A phenylalanine sat partway along a greasy helix near the end of this target, a glycosyltransferase from Bacteroidales. Isoleucines and valines lined the same face, with positively charged side chains along the edges. The starting design, a 75-residue minibinder, laid two helices against this strip. All the structures and binding outcomes here were computed from predicted interfaces, and none was measured.

Target sequence: MIPKIIHLCWFSNDPFPVEIKVCLDTWKRILPDFQVKHWTYQDAKAIGCRFINEALEARKWAFAADAVRFYAIYNEGGIYMDSDIFILKRFDHLIPEHGFVTFQENEMTQLQAAFFMGEKGNAFCKEVFEYYNSNPFLNPDGTYNTIISPITMYDVAKRRGYLPEDKEQHLPDDIIIYPAHYVIPRHKYPTTPDTFAEHRIFGSWRKRKPGRKIELFIKHAIATVRYAVFRR

Starting binder sequence: MSELQQEFRNQLLDAFAGEFVEEANEENLRKIAKLFKYFERMFAEYYNGYYDEDDELSDDEVIRELRRRYRRQRQ

In silico complex, binder last:
């Protein structure tokens, strides 16, 4: 049985930006029966994982969250959601009784790390978290281990026969991977009857060229203002 | 303020002016100004890891800039 708990990572003392508040508002409106568990800096540090602690000390929040999310589902069960997930409608029919569910990410046929759900103790999250529990964030030469969650998830899935094809796949250990159109990047795909969430892709902007960084932020800002001020 | 942040500010002002000033009433413009400041802070913290409050525009300064840029765009 998967508990009705949404795990949210937010490790800094900063207040939620308005674009994040807009997303969190959809959780409150559409998923009122779910309890949101906010993993703070102290909660993440208490896990006792070297990777997490080093990423937290370096203030590399996204990398700390990459590990914490799998621990949260392994240790407690429930649903992990990045803070920039905008919920469109209910998805109760996708919530598994056992095992683990995630989705594909369109552009790279990688696995969706921003939204997944699983039973406490599921094999998928256990194996993904073992990578973080066995490898430090700070390399011996002082550089950072910048592995990203889609890569660690892919390694676990491919050992079970996952194919990088955009289709529903059922893998050993009660693992289900749904096609990418269920959780879409805003403005990249039209919605379908199966679409229940948008990933506003706030974090991916850090890796873009300066002009592209600005363009993506402005598109997001315009959409957020239109929703928050003009309710459209 | 960094070169990247200055460029972001200029483009965000131009975009907000073009998108919103024509349809916005005074109440809307106040909300837009507050959101403008949140996006500037978010951009700075995301790419620089901190936000210098000495660089922040006031709500009134934002609204004046939005209206000025809107008028320029219509010429």
């Amino acid at each position: 049985m998967i508990p009705k708990i949404i795990h949210l990572c937010w490790f800094s003392n900063d207040p939620f930006p308005v674009e994040i508040k807009v997303c969190l508002d959809t959780w409150k409106r559409i998923l009122p029966d779910f309890q949101v568990k906010h993993w703070t800096y102290q909660d993440a540090k208490a896990i006792g994982c070297r990777f997490i602690n080093e990423a937290l000390e370096a203030r590399k929040w996204a990398f700390a969250a990459d590990a914490v999310r799998f621990y949260a589902i392994y240790n407690e069960g429930g649903i992990y959601m990045d803070s920039d997930i905008f919920i469109l409608k209910r998805f109760d029919h996708l919530i598994p009784e056992h095992g683990f569910v995630t989705f594909q990410e369109n552009e790279m046929t990688q696995l969706q790390a921003a939204f997944f759900m699983g039973e406490k103790g599921n094999a998928f999250c256990k194996e993904v978290f073992e990578y973080y529990n066995s490898n430090p964030f700070l390399n011996p030469d002082g550089t950072y281990n910048t592995i990203i969650s889609p890569i660690t998830m892919y390694d676990v899935a491919k050992r079970r026969g996952y194919l990088p094809e955009d289709k529903e796949q059922h893998l050993p250990d009660d693992i289900i991977i749904y096609p990418a159109h269920y959780v879409i990047p805003r403005h990249k795909y039209p919605t379908t009857p199966d679409t229940f969430a948008e990933h506003r892709i706030f974090g991916s902007w850090r890796k873009r060229k300066p002009g592209r960084k600005i363009e993506l932020f402005i598109k997001h800002a315009i959409a957020t203002v239109r929703y928050a001020v003009f309710r459209r | 303020m960094s070169e990247l942040q200055q460029e972001f500010r200029n483009q965000l002002l131009d975009a907000f002016a073009g998108e919103f000033v024509e349809e916005a009433n005074e109440e809307n413009l106040r909300k837009i100004a507050k959101l403008f400041k949140y996006f500037e802070r978010m951009f700075a913290e995301y790419y620089n890891g901190y936000y210098d409050e000495d660089d922040e525009l006031s709500d009134d300064e934002v609204i004046r800039e939005l209206r000025r840029r809107y008028r320029r765009q219509r010429q």

The binder's first helix ran from the target's Ile214 to Phe230 and formed salt bridges with the target's Arg226 and Arg232. Its second helix covered that central phenylalanine, Phe217, and reached the target's Val229. A script chose the replacements, making each variant from the best design so far, called the template.

When A15L went into the binder, predicted affinity for the target fell. Ala15, on the first helix, had only grazed the target's Ile218 and Ile222. A leucine might seem a natural partner for them, but the variant could not be placed reliably on the target. Perhaps there was too little room for a larger side chain.

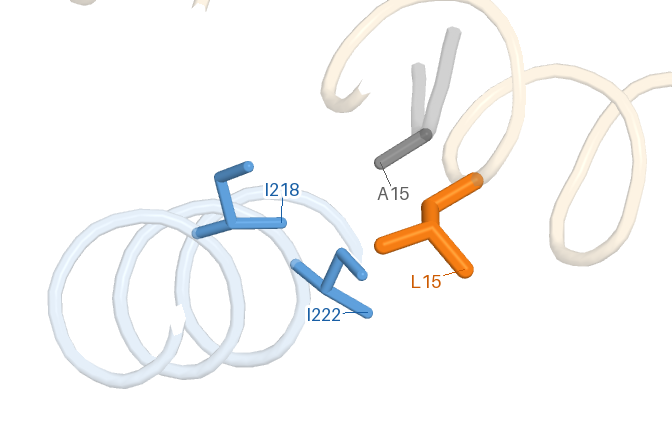
A15L beside the target's Ile218 and Ile222, with the old side chain in gray, the new one in orange and target residues in blue. Each close-up shows one of several predicted models, with close polar atoms joined by dashes; a bond that most other predictions lack is treated as absent in the text.

The effect of F20M with F39L on predicted binding was strongly detrimental. On the first helix, Phe20 had nestled among the target's Ile222, Val225, Arg226 and Phe230, while Phe39 on the second had rested on the target's Ala221 and Thr224. Both replacements stayed hydrophobic but gave up a broad, rigid ring. No dependable binding arrangement emerged, and the loss could not be assigned to either one.

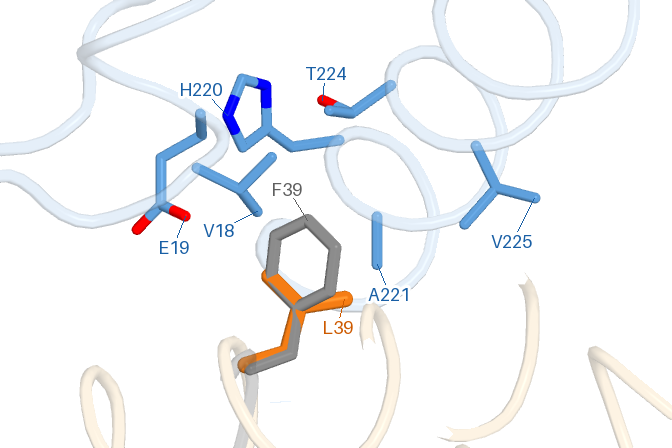
F39L, with the variant laid onto the template's pose, near the target's Ala221, Thr224 and Val225.

Next came F16L, E19Y and F43D together, and modelled affinity worsened. The binder's Phe16 had covered the target's Ala221, Ile222 and Val225, its Glu19 had paired with the target's Arg226, and its Phe43 had leaned on the target's Ile214 and Phe217. The variant's position was uncertain. Shrinking a hydrophobic side chain, removing a salt bridge and putting a charge against a greasy surface were all plausible costs.

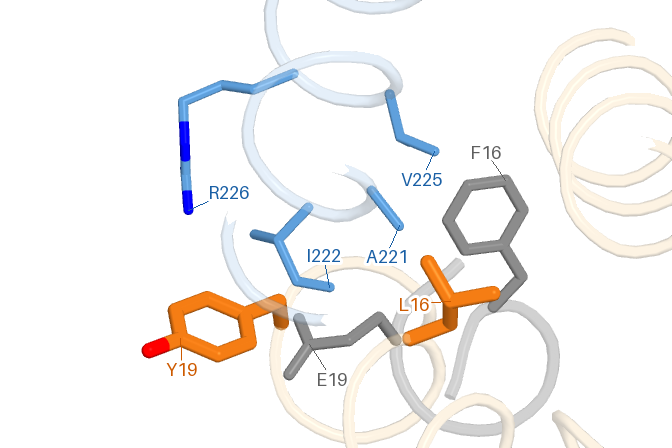
F16L and E19Y alongside the target's Ala221, Ile222, Val225 and Arg226.

With F39L and F43K, the predicted association seemed to deteriorate. These positions lay a turn apart on the second helix, where their rings had spanned the target from Ile214 to Thr224. The new contacts could not be resolved. Lysine, like the aspartate before it, may have been a poor match for the oily surface facing position 43, though neither was tried alone.

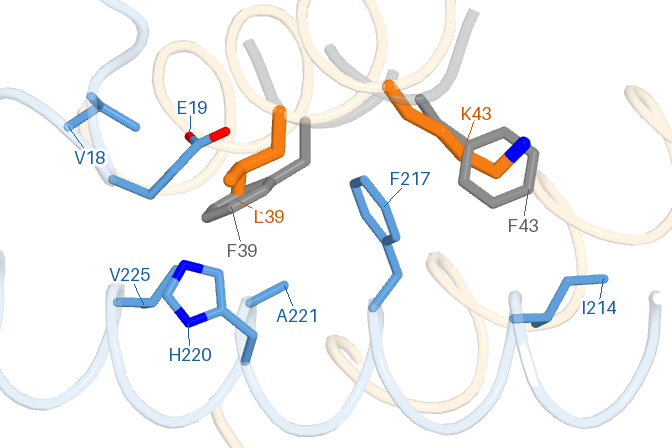
F39L and F43K, with the variant laid onto the template's pose, near the target's Ile214, Phe217 and Ala221.

Putting A15Q and F20Y into the binder lowered its expected affinity and left it without a well-defined place on the target. Glutamine brought length and polarity to the spot beside the target's Ile218 and Ile222, possibly crowding it as leucine may have done. Tyrosine kept the ring at position 20 but added a hydroxyl, which is costly to bury without a hydrogen-bonding partner. Either could have been responsible.

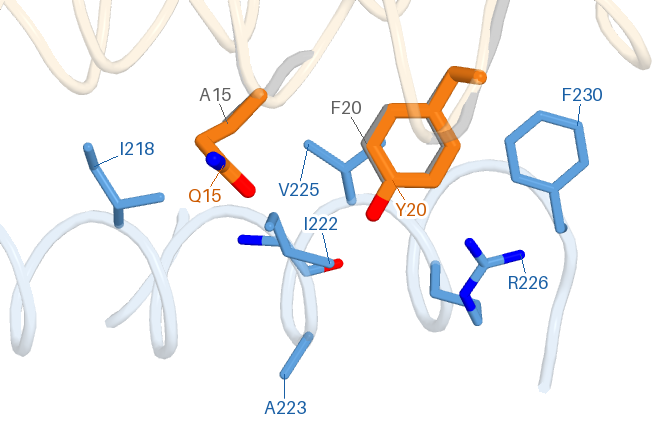
F20Y and A15Q, with the variant laid onto the template's pose, near the target's Ile218, Ile222, Val225, Arg226 and Phe230.

The computed effect of N28F on binding was detrimental. Asn28, early in the second helix, had touched the target's Val229 and Phe230. Those neighbors would seem to welcome an aromatic ring, yet the prediction gave no trustworthy placement. One reading is that this corner suited a compact side chain.

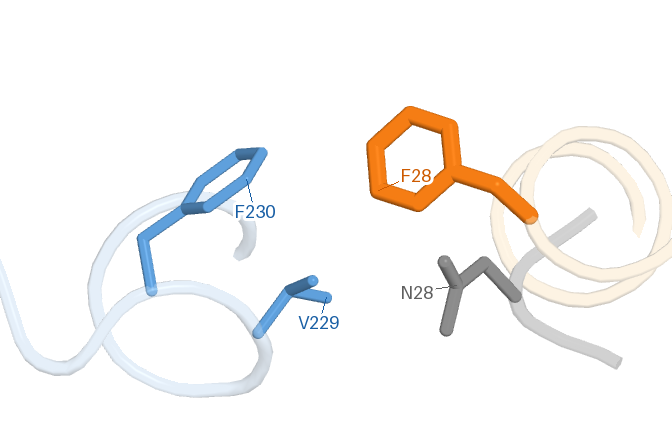
N28F next to the target's Val229 and Phe230.

The following variant combined E7A, F16N and L35M, and predicted affinity worsened. The binder's Glu7 had lain against the target's Ile214 and its Leu35 against the target's Val225, while Phe16 had occupied the middle of the strip. The complex was too uncertain to show new contacts. A small polar amide in place of Phe16 looked the likeliest cost, but it was not tested separately.

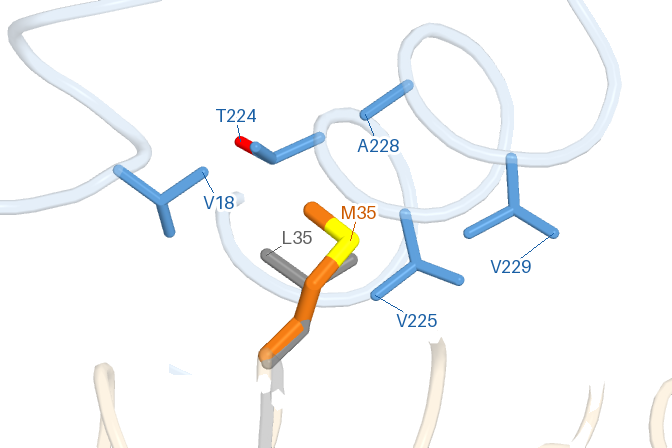
L35M, with the variant laid onto the template's pose, near the target's Val18, Val225 and Val229.

With F39I, the modelled association seemed to hold. Where Phe39 had touched the target's Ala221 and Thr224, isoleucine touched Ala221 and Phe217, apparently trading one patch for another. An aromatic ring was therefore not essential here, a reason for caution about blaming F39L for the earlier losses. With no clear gain, the template remained the starting design.

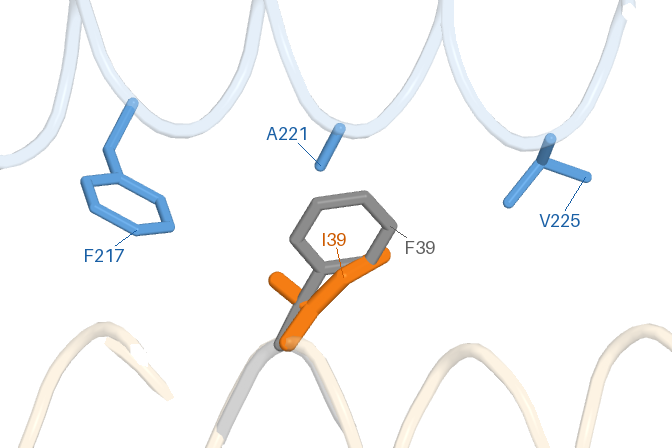
F39I, with the old binder laid onto the new pose, beside the target's Phe217, Ala221 and Val225.

When F16S and E23K were introduced, predicted affinity fell. Serine could offer little of the cover that Phe16 had given the target's Ala221, Ile222 and Val225. The binder's Glu23 had touched the target's Phe230 and formed a salt bridge with Arg232, so lysine reversed a well-matched charge. Both changes could have hurt, and the variant settled into no clear position.

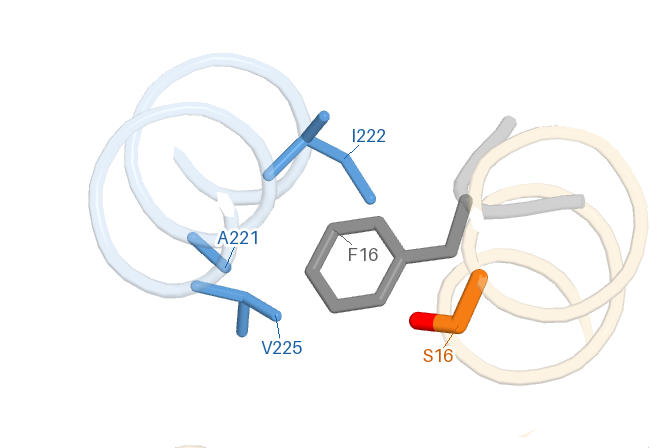
F16S facing the target's Ala221, Ile222 and Val225.

The effect of Q11Y on computed binding was unfavorable. Gln11 was among the first-helix residues gathered around the target's Ile214. A stiff ring may have fitted there less easily than a flexible glutamine, but without a credible model of the complex, the contacts could not explain the result.

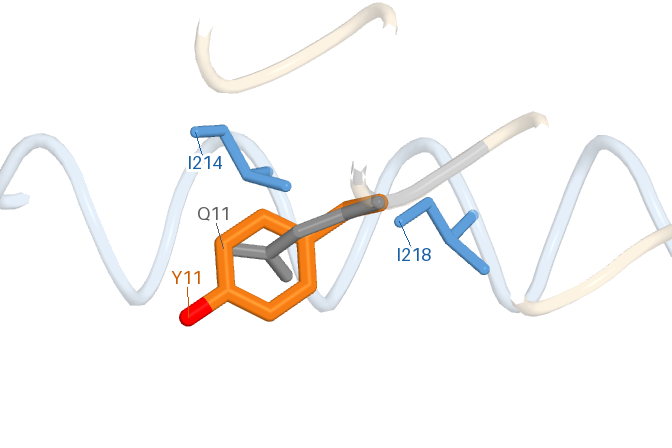
Q11Y, with the variant laid onto the template's pose, near the target's Ile214 and Ile218.

Then came F8M with Y46R, and predicted affinity improved greatly. On the first helix, Met8 kept the old phenylalanine's contacts with the target's Ile214 and Phe217 but let go of Ile218. On the second, Tyr46 had touched the target's Phe202 and Gly203 and hydrogen-bonded to their backbone. Arg46 instead lay against the target's Trp205, a good kind of partner for arginine's flat, charged tip, although this brought it near the like charge of the target's Arg206.

The whole binder also shifted. Its Tyr38 gained a hydrogen bond to the target's Glu19, its Phe39 reached the target's Val225 and its Phe43 met Trp205, while its Tyr47 lost touch with Phe217. The gain may have come from this reseating, which could not be credited to one replacement. The variant became the template, carrying both forward.

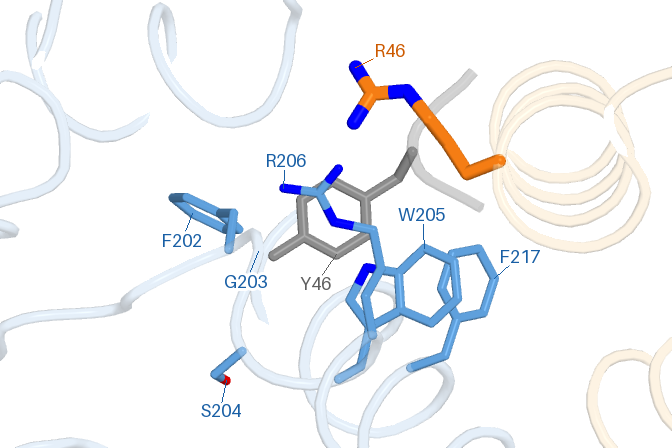
Y46R among the target's Phe202, Gly203, Trp205 and Arg206.

With R46N, the predicted association seemed to deteriorate sharply. Arg46 had reached the target's Trp205, but asparagine made no lasting contact with the target. The binder shifted again, pulling its Phe39 off the target's Val225 and its Phe43 off Trp205. Any relief from removing a positive charge near Arg206 was evidently outweighed, suggesting that this arrangement needed a large side chain at position 46. The template kept its arginine.

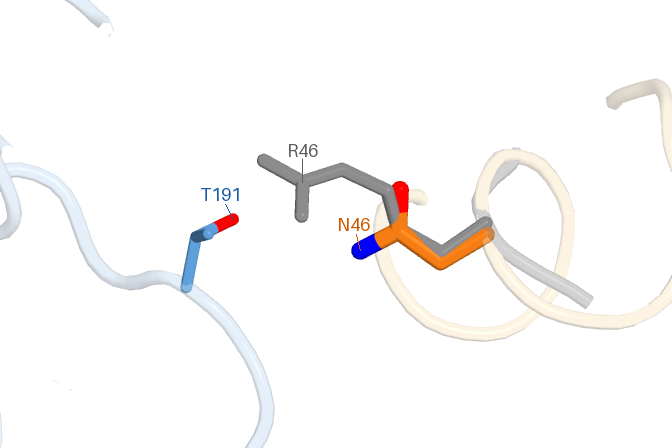
R46N, with the old binder laid onto the new pose, and the target's Thr191.

When E27R went into the template, modelled affinity rose. Neither glutamate nor arginine at this second-helix position held a steady contact with the target. A turn away, however, the binder's Lys31 gained a hydrogen bond to the backbone of the target's Ala228 and a contact with Val229. Glu27 may have been holding that lysine back through charge attraction, though this was only an inference. E27R was carried forward in the new template.

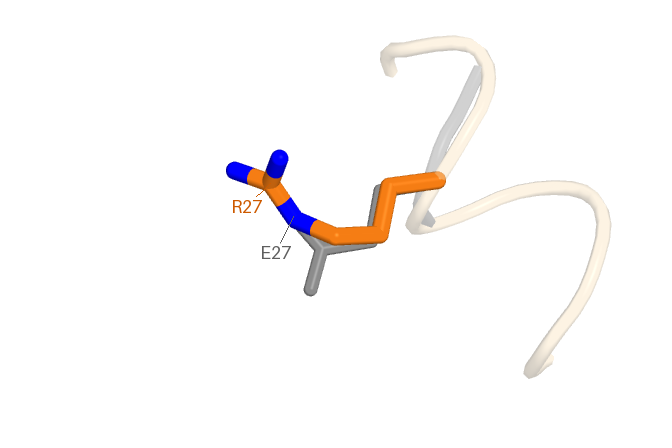
E27R, with no target residue close enough to be drawn.

The predicted effect of N28Y with M42W was strongly detrimental. In the template, Asn28 had touched the target's Val229, and Met42, further along the second helix, had lain against the target's Phe202 and Phe217. With bulky rings at both positions, the variant had no convincing fit. Tyrosine may have repeated the trouble seen with phenylalanine at position 28, but the tryptophan could also have contributed.

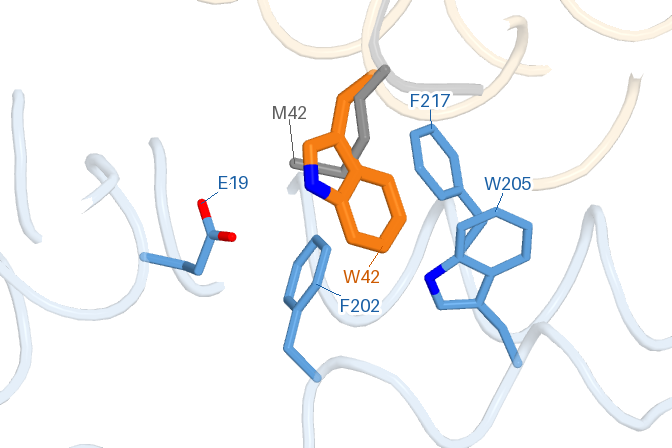
M42W, with the variant laid onto the template's pose, near the target's Glu19, Phe202, Trp205 and Phe217.

Another variant brought together M42R, R46Y and Y50P, and computed affinity improved. Arg42 gave up methionine's contact with the target's Phe202 but stayed against Phe217 and added a salt bridge to the target's Glu19, a use for both its long stem and its charged tip. The restored Tyr46 now rested on the target's Trp205 and Arg206, without the clash of like charges. Position 50, in a loop, had no steady target contact as either tyrosine or proline.

Elsewhere, the binder's Glu23 gained a salt bridge to the target's Arg226 and its Tyr38 a hydrogen bond to the backbone of the target's Val18, while its Phe43 left Trp205. The better charge matching offered a plausible explanation, but no replacement was isolated. All were carried forward.

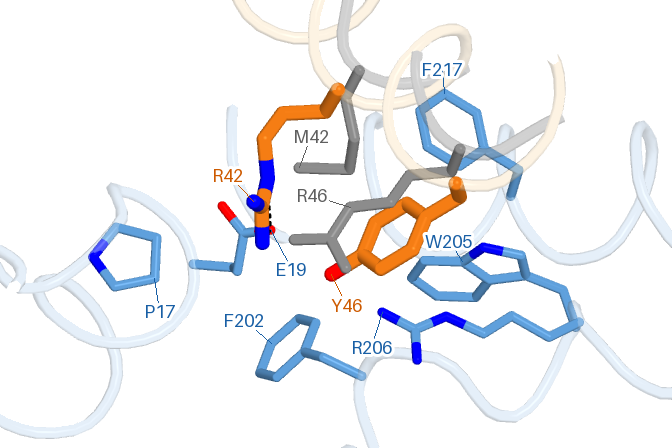
R46Y and M42R near the target's Glu19, Trp205, Arg206 and Phe217.

That variant was the best design overall, with a confidently modelled interface and far better predicted binding than the start. It differed from the starting sequence by F8M, E27R, M42R and Y50P, since position 46 had returned to tyrosine.

Final binder sequence: MSELQQEMRNQLLDAFAGEFVEEANERNLRKIAKLFKYFERRFAEYYNGPYDEDDELSDDEVIRELRRRYRRQRQ

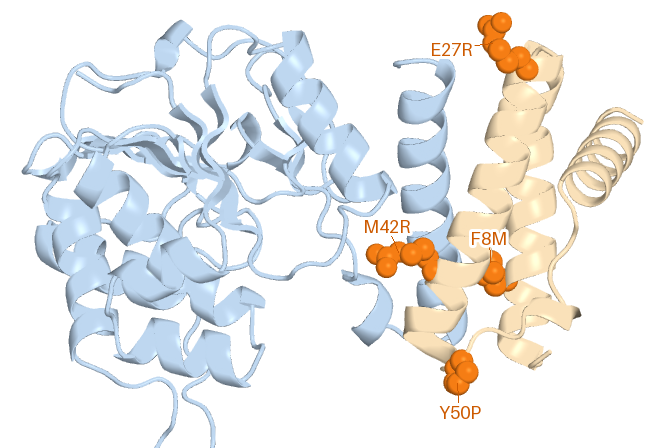
The whole final complex, with the target in pale blue, the binder in pale orange and side chains that differ from the start as orange spheres.

Above all, the predictions favored hydrophobic cover along the target's helix from Ile214 to Phe230. The binder's Phe16, Phe20, Phe39 and Phe43 supplied much of it, supported by Met8, Leu12, Ile32 and Leu35. Position 39 also accepted isoleucine in the starting design. Variants that altered Phe16, Phe20 or Phe43 all fared worse, though each carried other changes too.

Around that core, the predictions favored matched charges: glutamates at binder positions 19 and 23 for the target's Arg226 and Arg232, and Arg42, alongside the hydrogen-bonding Tyr38, for the target's Glu19. Position 46 did well with a large, flat-ended side chain, arginine or tyrosine, against the target's Trp205, and arginine was preferred to glutamate at position 27, apparently indirectly. The changes to avoid, on this computed evidence, were a short side chain at 46, extra bulk at 11, 15 or 28, and probably polar or charged residues at 16 and 43.